User: The target is dihydrofolate reductase from Nocardia: MRKVIAAFKISADGKYGGPDGYADWVESWPEDFGSWLTTQIDACVLGAEFYPLYEQYWSQVEAAPDEIHPFSGRMPTAEDVEWSGFAAKTPHYVVSKTLKSVTWPNTRILPDLDAVAAMKREPGKDIYLIGGPSIAGAAIDAGLVDELRLIVYPLIVGDGKPLFSSAARHAMQLHTIEQLPEGRLSMVYGIGQ

The starting binder is this nanobody: QVQLQESGGGLVQAGGSLRLSCAASGRTDSIVGMGWFRQAPGKEREFVAAVVWFFGFRYYADSVKGRFTISRDNAKNTVFLQMNSLKPEDTAVYYCAGIEEIAFPTDESNYDYWGKGTQVTVSS

Modelled complex:
């Protein structure tokens, strides 16, 4: 019914970040994803570990789109600003059994991934599973993720964090592939049919 | 609430290396980043390096870029400072600090928790 979409930016050797999980090759997360996703989705799902900083970061970008952000150390891009406005208006669902409250008025707490499965049966646009990688891997193993979007950067990280280090094996179907500027590659895969 | 404990300081010859550790305990879920500051005798405390929990953004003072590396062990709430090519001017007490809210991690006034410090001495 509704698709669950996961999206990541990875190196050519399959890493989402260096040894500490930091992807210094990514200037803007929404670039290449946010513009596409903002027309396709009406809900975001994320893990409890990720949510507090996610909410704080994007709230600050929305509030001060023309100022250097303290954590990135750079000006928000046009795509960052677009995402910050979209995220502020879009329902978010935080998967947690232990989180007691959330700050954003459009945010709710879901008890588990079975609640995400229930959301897929309701009417609506598609659902963006923001991550991190751990909850996305669990959702893939549970058969909940319908589409995986990858932006592949033209670098080898070597000693870095693999995207799905603990996920089970899954076959995927290539839906689209596009060459992007600066040697990047956009791929959209379907998972499980 | 949060307690920070530095370790790994000591005496080293110029050109040598040291690795500092900072372990966070208590209500560590309230921290969103950690950094290192240092204070030499007779000088003001200065920023050295920081890492934040969102995207793993890292920051270095110009004086240490290329020589020092900050890293995090996510599983243990521990931050490390690898100090290579040490110079006598790196001699200082090194303080670990923790930040609760998104703010510029290079500004010491934004940090909520501080360790007791560990002495690093670089002999010429």
């Amino acid at each position: 019914m509704r698709k669950v979409i996961a999206a990541f930016k990875i190196s050519a050797d399959g890493k989402y970040g260096g040894p500490d999980g930091y992807a210094d090759w990514v200037e803007s997360w929404p670039e290449d994803f946010g513009s596409w996703l903002t027309t396709q989705i009406d809900a975001c799902v994320l893990g409890a570990e990720f949510y507090p900083l996610y909410e704080q970061y994007w709230s600050q970008v929305e509030a001060a789109p023309d100022e250097i952000h303290p954590f990135s150390g750079r000006m928000p891009t046009a795509e960052d600003v677009e995402w910050s406005g979209f995220a502020a208006k879009t329902p978010h669902y935080v998967v947690s059994k232990t989180l007691k409250s959330v700050t954003w008025p459009n945010t709710r707490i879901l008890p588990d991934l079975d609640a995400v499965a229930a959301m897929k049966r309701e009417p609506g646009k598609d659902i963006y599973l923001i991550g991190g990688p751990s909850i996305a891997g669990a959702a893939i193993d549970a058969g909940l993720v319908d589409e995986l979007r990858l932006i592949v950067y033209p670098l080898i990280v070597g000693d870095g964090k693999p995207l799905f280090s603990s996920a089970a094996r899954h076959a995927m179907q290539l839906h689209t592939i596009e060459q992007l500027p600066e040697g990047r590659l956009s791929m959209v895969y379907g998972i499980g049919q | 609430q949060v307690q920070l404990q530095e370790s790994g300081g000591g005496l080293v010859q110029a050109g040598g290396s040291l690795r500092l550790s900072c372990a966070a305990s208590g209500r560590t879920d309230s921290i969103v980043g950690m950094g290192w500051f240092r204070q030499a005798p007779g000088k003001e405390r200065e920023f050295v390096a920081a890492v934040v929990w969102f995207f793993g953004f890292r920051y270095y003072a110009d004086s240490v870029k290329g020589r020092f590396t900050i890293s995090r062990d996510n599983a243990k709430n521990t931050v490390f400072l690898q100090m290579n090519s040490l110079k006598p001017e790196d001699t200082a007490v090194y303080y670990c600090a923790g930040i609760e809210e998104i703010a510029f991690p290079t500004d010491e006034s934004n940090y909520d928790y501080w360790g007791k410090g560990t002495q690093v001495t670089v002999s010429s």

All structures and effects on binding here are a model's predictions, presumably reasonable but not measured.

Is the nanobody a worse binder after Phe54 to Tyr, Phe57 to Leu, Ile102 to Ser and Ala103 to Val?

Expert: Yes, it is predicted to bind far worse. In the starting design, our reference, binder Phe54 in CDR2 rests against target Phe50, Leu53, Tyr54 and Tyr57, and binder Phe57 against target Phe71 and Ser72. In CDR3, Ile102 nestles among target Leu53, Gln56, Tyr57, Gln60, Pro70 and Phe71. The variant cannot be placed reliably, and no single substitution can be blamed.

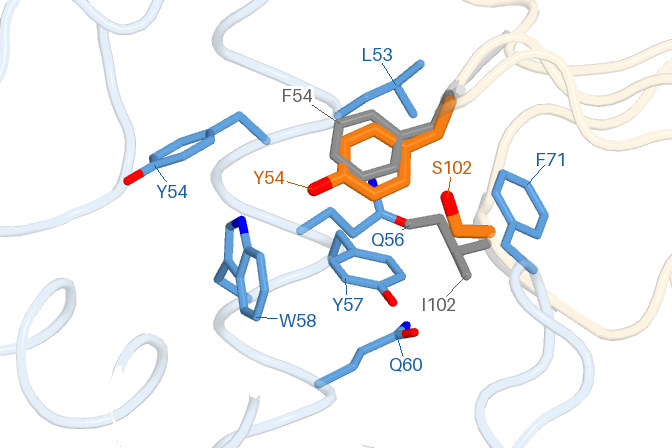
Ile102 to Ser and Phe54 to Tyr are overlaid on the reference pose, with old side chains gray, new ones orange and target residues, including Leu53 and Tyr57, blue. These views use one predicted model apiece and draw its polar contacts as dashes; the text goes by what most predictions agree on, which may be fewer bonds.

User: Should Glu101 to Asn with Ile102 to Val be avoided?

Expert: Not necessarily; the pair is predicted to be neutral, so the reference stays. Binder position 101 only grazes the target either way. The shorter Val102 gives up target Leu53, Tyr57 and a backbone hydrogen bond to Gln60, but keeps the bond to Gln56 and still fits against Gln60, Pro70 and Phe71.

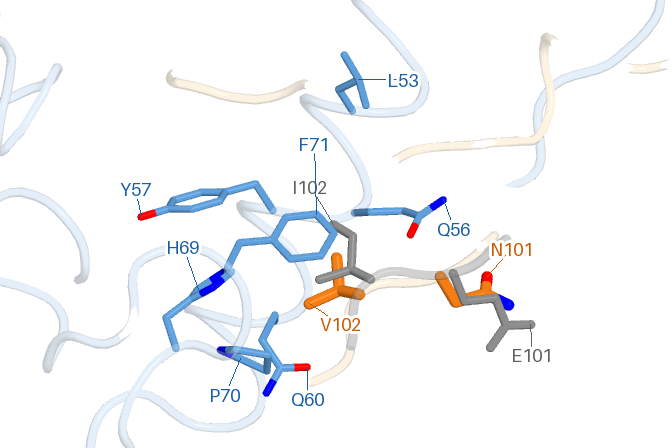
Ile102 to Val and Glu101 to Asn appear with target Gln56, Gln60 and Phe71.

User: If we swap in Phe54 to Trp, Phe57 to Val, Ile102 to Val and Pro105 to Leu, does the binder hold on any differently?

Expert: Not really; its predicted hold is the same, and the reference stands. Binder Trp54 trades target Tyr54 and Tyr57 for a hydrogen bond to the Glu49 backbone. Binder Val57 loses target Phe71, while Leu105 in CDR3 picks it up. Gains and losses may cancel.

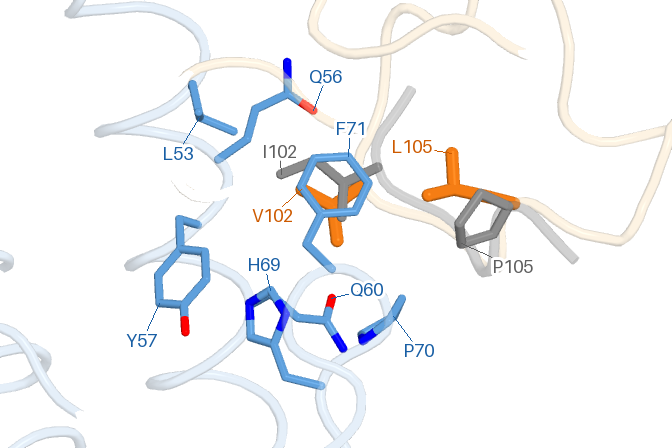
Ile102 to Val and Pro105 to Leu appear with target His69, Pro70 and Phe71.

User: Is Ala103 to Ile likely to be harmful to binding?

Expert: Yes, it is predicted to be very harmful. Ala103 in CDR3 only brushes target Pro70 and Phe71, yet with isoleucine no dependable complex emerges. Those light contacts don't explain the loss, though a side chain branching next to the backbone might distort the loop.

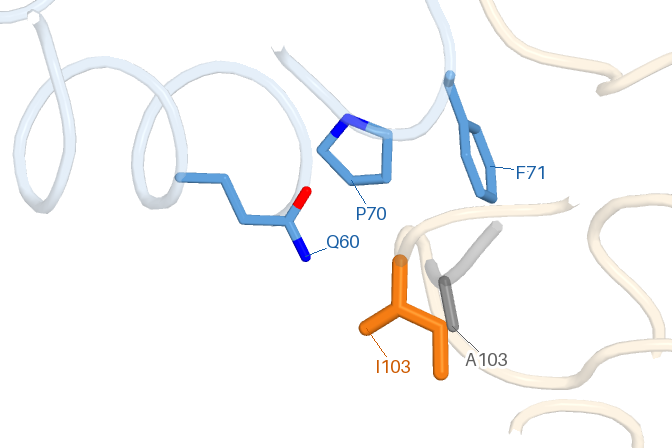
Ala103 to Ile appears with target Gln60, Pro70 and Phe71.

User: What's Ile102 to Leu likely to do to binding?

Expert: Diminish it, according to the prediction. The binder's isoleucine bridges the target helix carrying Gln56 and Gln60 and the loop carrying Pro70 and Phe71; with leucine, the binder's placement becomes uncertain. The two are equally large and similarly hydrophobic, so shape probably matters: isoleucine and the tolerated valine branch at the beta carbon, leucine one carbon farther out.

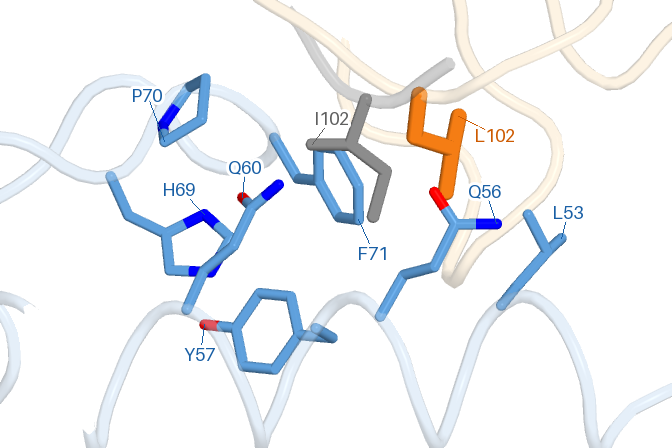
Ile102 to Leu appears with target Gln56, Gln60, Pro70 and Phe71.

User: If the reference acquires Ile102 to Phe and Phe104 to Gly, which direction would binding move?

Expert: Sharply downward, the model predicts. The binder gains a bulky ring at 102 and loses the one at 104 that lies against target His69 and Pro70. Either change could explain why no convincing binding arrangement appears.

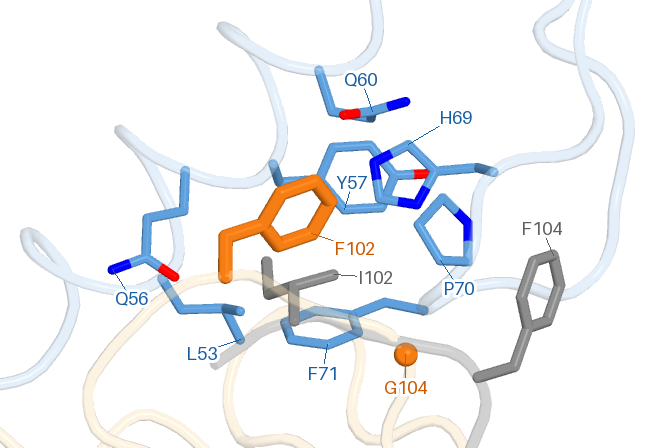
Ile102 to Phe and Phe104 to Gly appear with target His69, Pro70 and Phe71.

User: Is the binder worse than the reference after Val32 to Met?

Expert: No, it is predicted to bind about the same, so valine stays. Val32 in CDR1 touches target Leu53 and Phe71, and the longer methionine also reaches Gln56. Meanwhile binder Phe54 gains target Phe71, and binder Ile102 loses target Tyr57. The extra reach brings no net benefit.

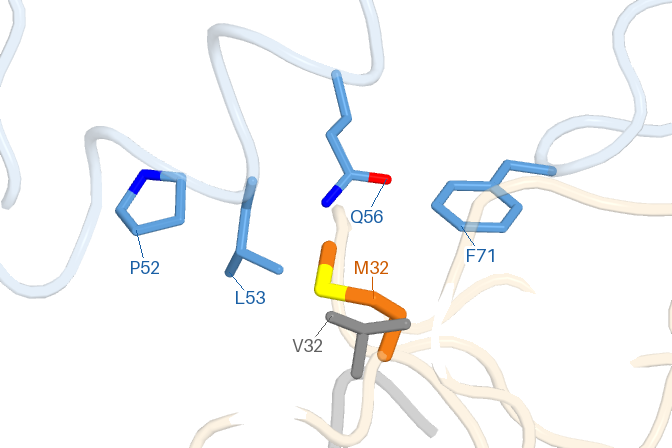
Val32 to Met appears with target Leu53, Gln56 and Phe71.

User: Should the combination of Val32 to Thr, Phe55 to Leu, Phe57 to Tyr and Ile102 to Val be avoided?

Expert: No, it greatly boosts predicted binding, and this design becomes the reference. Like their predecessors, binder Thr32 meets target Leu53 and Phe71, binder Leu55 meets target Trp29, and binder Tyr57 meets target Phe71 and Ser72. The binder's Val102 makes fewer contacts than isoleucine and lacks its backbone hydrogen bonds. Target Phe71 gains binder Phe54 but loses binder Tyr59.

These contacts don't explain so large a gain. The new hydroxyls might suit partly exposed positions, but no substitution can be credited alone.

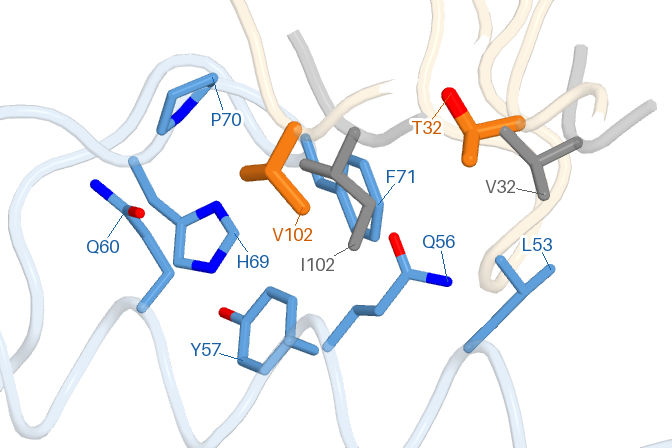
Ile102 to Val and Val32 to Thr appear with target Leu53, Gln56 and Phe71.

User: If we swap in Gly56 to Leu, does the binder hold onto the target any differently?

Expert: Yes, it is predicted to hold on better, and Leu56 joins the reference. Glycine at this CDR2 position scarcely reaches target Tyr22, whereas leucine lies along the target loop of Asp20, Gly21 and Tyr22. It probably helps by burying surface that glycine, lacking a side chain, leaves uncovered.

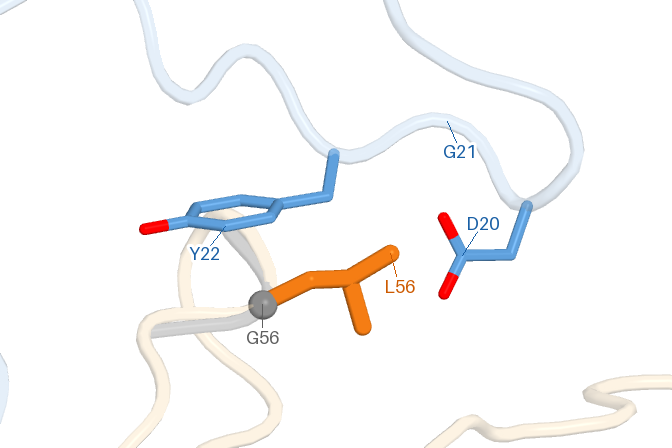
Gly56 to Leu appears with target Asp20, Gly21 and Tyr22.

User: Is Val102 to Leu with Phe104 to Leu likely to be harmful?

Expert: Yes, a large loss is expected. In the reference, binder Val102 sits against target Gln56, Gln60, Pro70 and Phe71, and binder Phe104 covers target Ile68, His69 and Pro70. The variant has no trustworthy placement. Leucine at 102 already hurts on its own in the starting design, so the share due to position 104 is unclear.

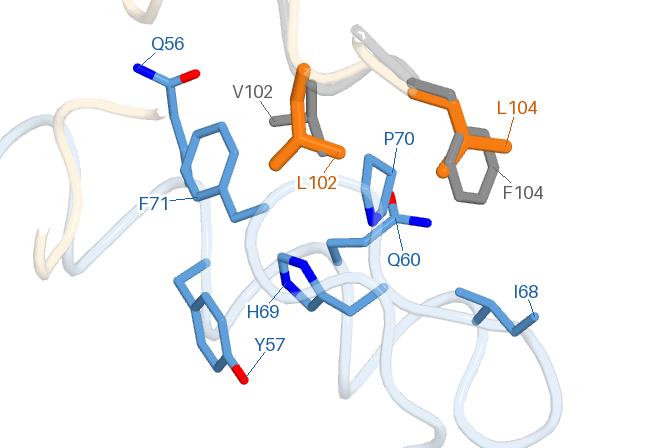
Val102 to Leu and Phe104 to Leu appear with target Gln60, Ile68 and Pro70.

User: What are Glu100 to Arg and Ala103 to Lys likely to do to binding?

Expert: Likely nothing, by the prediction, and neither is kept. Binder Glu100 skims target Gln56, and arginine finds no lasting partner. Binder Lys103, like alanine, hardly meets target Pro70. Charge seems unimportant at these CDR3 positions, and the tolerance for lysine suggests that size alone is not isoleucine's problem at 103.

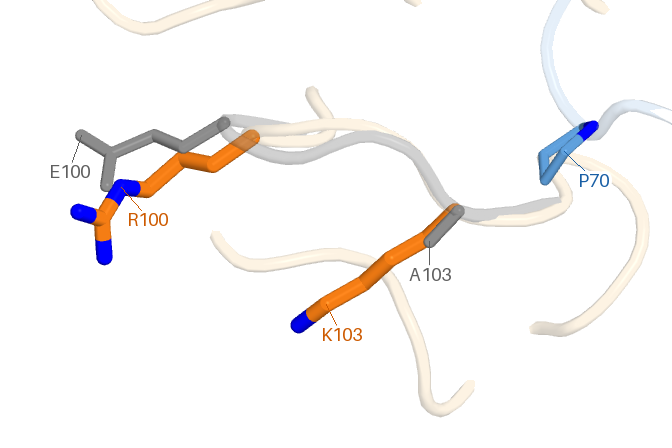
Ala103 to Lys and Glu100 to Arg appear with target Pro70.

User: Suppose the reference acquires Phe104 to Gly alone. Which way would binding move?

Expert: Steeply downward in the prediction. Without the ring covering target Ile68, His69 and Pro70, the binder cannot be positioned with confidence. Aromatic rings pack well against proline, so Phe104 plausibly anchors CDR3, although glycine could also make the loop too flexible.

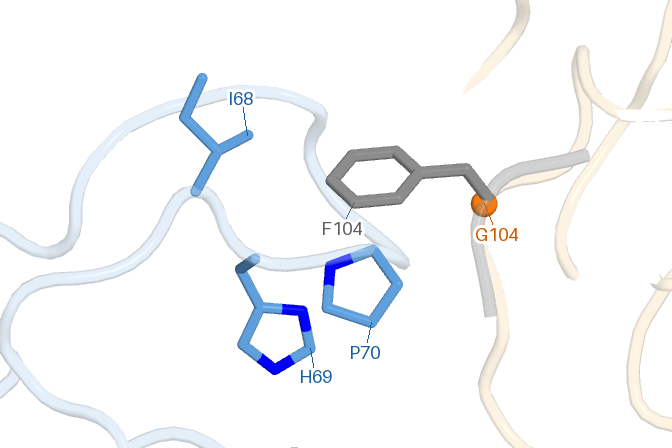
Phe104 to Gly appears with target Ile68, His69 and Pro70.

User: Is the binder worse after Tyr57 to Ser, Glu100 to Leu, Val102 to Leu and Ala103 to Gly?

Expert: Yes, its computed binding is far worse. Serine removes the binder ring that meets target Phe71 and Ser72, and position 102 again receives the unfavorable leucine. Both are suspects, but the complex is too uncertain to show new contacts, and the effects cannot be separated.

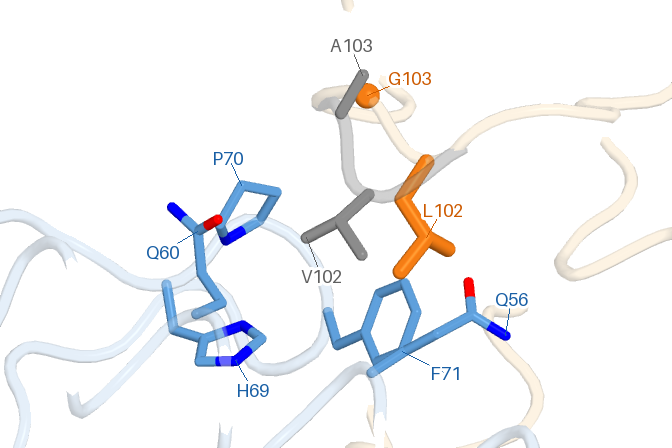
Val102 to Leu and Ala103 to Gly are overlaid on the reference pose beside target Gln60, Pro70 and Phe71.

User: Should Val52 to Ile, Leu55 to Phe, Leu56 to Trp and Phe104 to Leu together be avoided?

Expert: Yes, predicted binding drops heavily. Three CDR2 side chains grow: Val52 against target Phe71, Leu55 against target Trp29 and Phe50, and Leu56 against the target's Asp20 loop. No reliable fit results. Crowding is one possible cause, and losing the binder's ring at 104 is another.

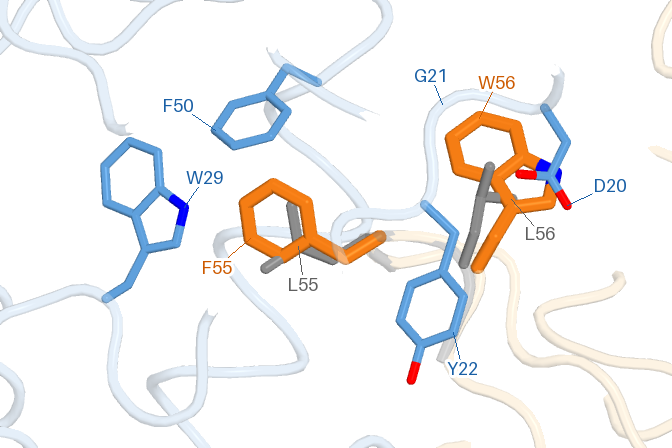
Leu56 to Trp and Leu55 to Phe appear with target Tyr22, Trp29 and Phe50.

User: With Tyr57 to Lys, Arg58 to Tyr, Val102 to Lys and Phe104 to Ile swapped in, does the binder hold on differently?

Expert: Yes, it is predicted to lose much of its hold. The design removes the salt bridge from Arg58 in CDR2 to target Asp20, replaces the binder's ring at 104, and puts charges at two positions facing the hydrophobic target Phe71. Any of these could contribute, and the new arrangement is unresolved.

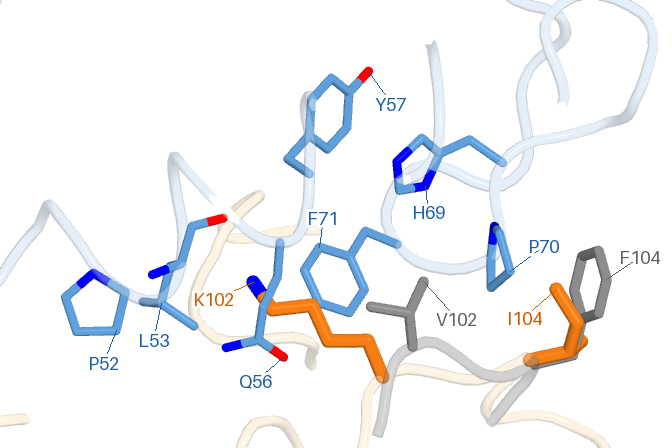
Val102 to Lys and Phe104 to Ile are overlaid on the reference pose beside target Gln56, Pro70 and Phe71.

User: Is Gly33 to Ala with Glu101 to Arg likely to be harmful?

Expert: No, it is predicted to be beneficial, and both enter the reference. Position 33 in CDR1 has no stable target contact before or after. Binder Glu101 grazes target Phe71, and arginine only adds a faint touch on target Gln56, so contacts don't account for the gain. Alanine might steady its loop, or the charge reversal might help at longer range.

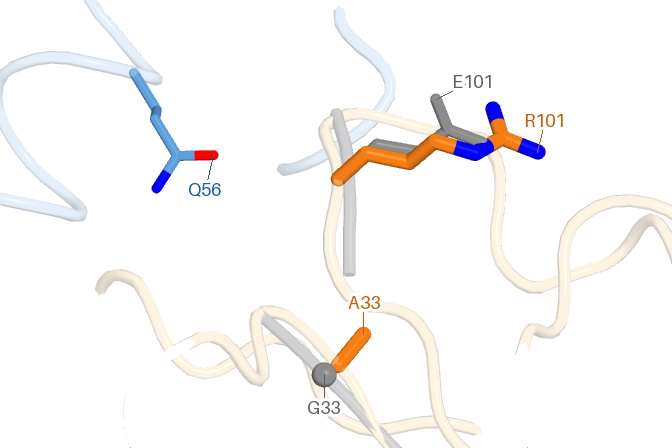
Glu101 to Arg and Gly33 to Ala appear with target Gln56.

User: What's Leu55 to Ile likely to do to binding?

Expert: Diminish it greatly, the model suggests, so leucine stays. Binder Leu55 now only brushes target Tyr22 and Phe50, whereas isoleucine meets target Ser72. Binder Tyr57 slips from target Phe71 to Gly73, which binder Tyr59 no longer rests against. Beta branching here may shift CDR2 and disturb its packing.

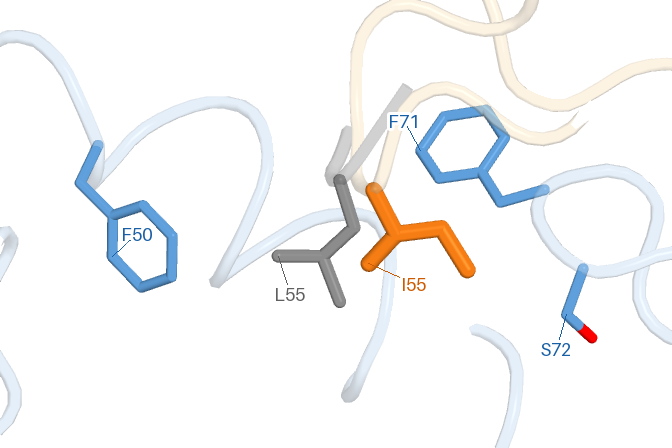
Leu55 to Ile appears with target Phe50, Phe71 and Ser72.

User: Which design is best overall?

Expert: The current reference, predicted to bind far better than the start. It carries Val32 to Thr, Gly33 to Ala, Phe55 to Leu, Gly56 to Leu, Phe57 to Tyr, Glu101 to Arg and Ile102 to Val: QVQLQESGGGLVQAGGSLRLSCAASGRTDSITAMGWFRQAPGKEREFVAAVVWFLLYRYYADSVKGRFTISRDNAKNTVFLQMNSLKPEDTAVYYCAGIERVAFPTDESNYDYWGKGTQVTVSS

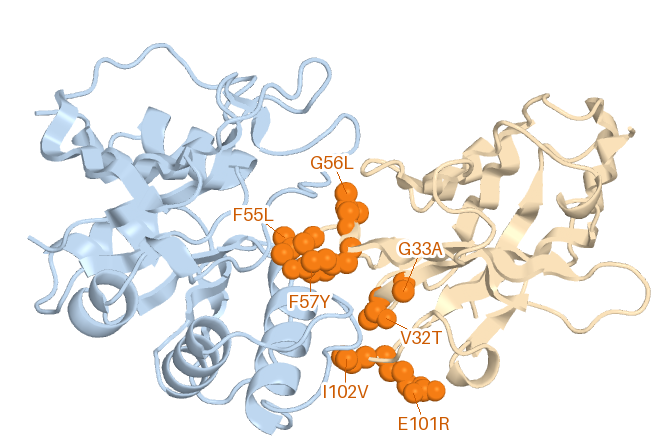
The final complex shows the target in pale blue and the binder in pale orange, with substituted side chains as orange spheres.

User: What does this target want from a binder?

Expert: The predictions favor closely fitted, largely hydrophobic packing against the target's Phe50 to Gln60 stretch and its Pro70 and Phe71 loop. In CDR3, that means a beta-branched valine or isoleucine at 102 and phenylalanine at 104. In CDR2, they favor an aromatic ring at 54, leucine at 55 and 56, and tyrosine at 57, though that tyrosine, like Thr32, Ala33 and Arg101, is supported only in combination. The best design also has polar links: binder Arg58 and framework Asn74 to target Asp20, and binder Tyr59 to the backbone of target Pro70 and Gly73.

On the binder, the predictions disfavor leucine at 102, glycine at 104, and isoleucine at 55 or 103. Every design that replaces Phe104 fares far worse, and even an exchange between leucine and isoleucine can be costly, so side chains are best chosen for shape as well as hydrophobicity.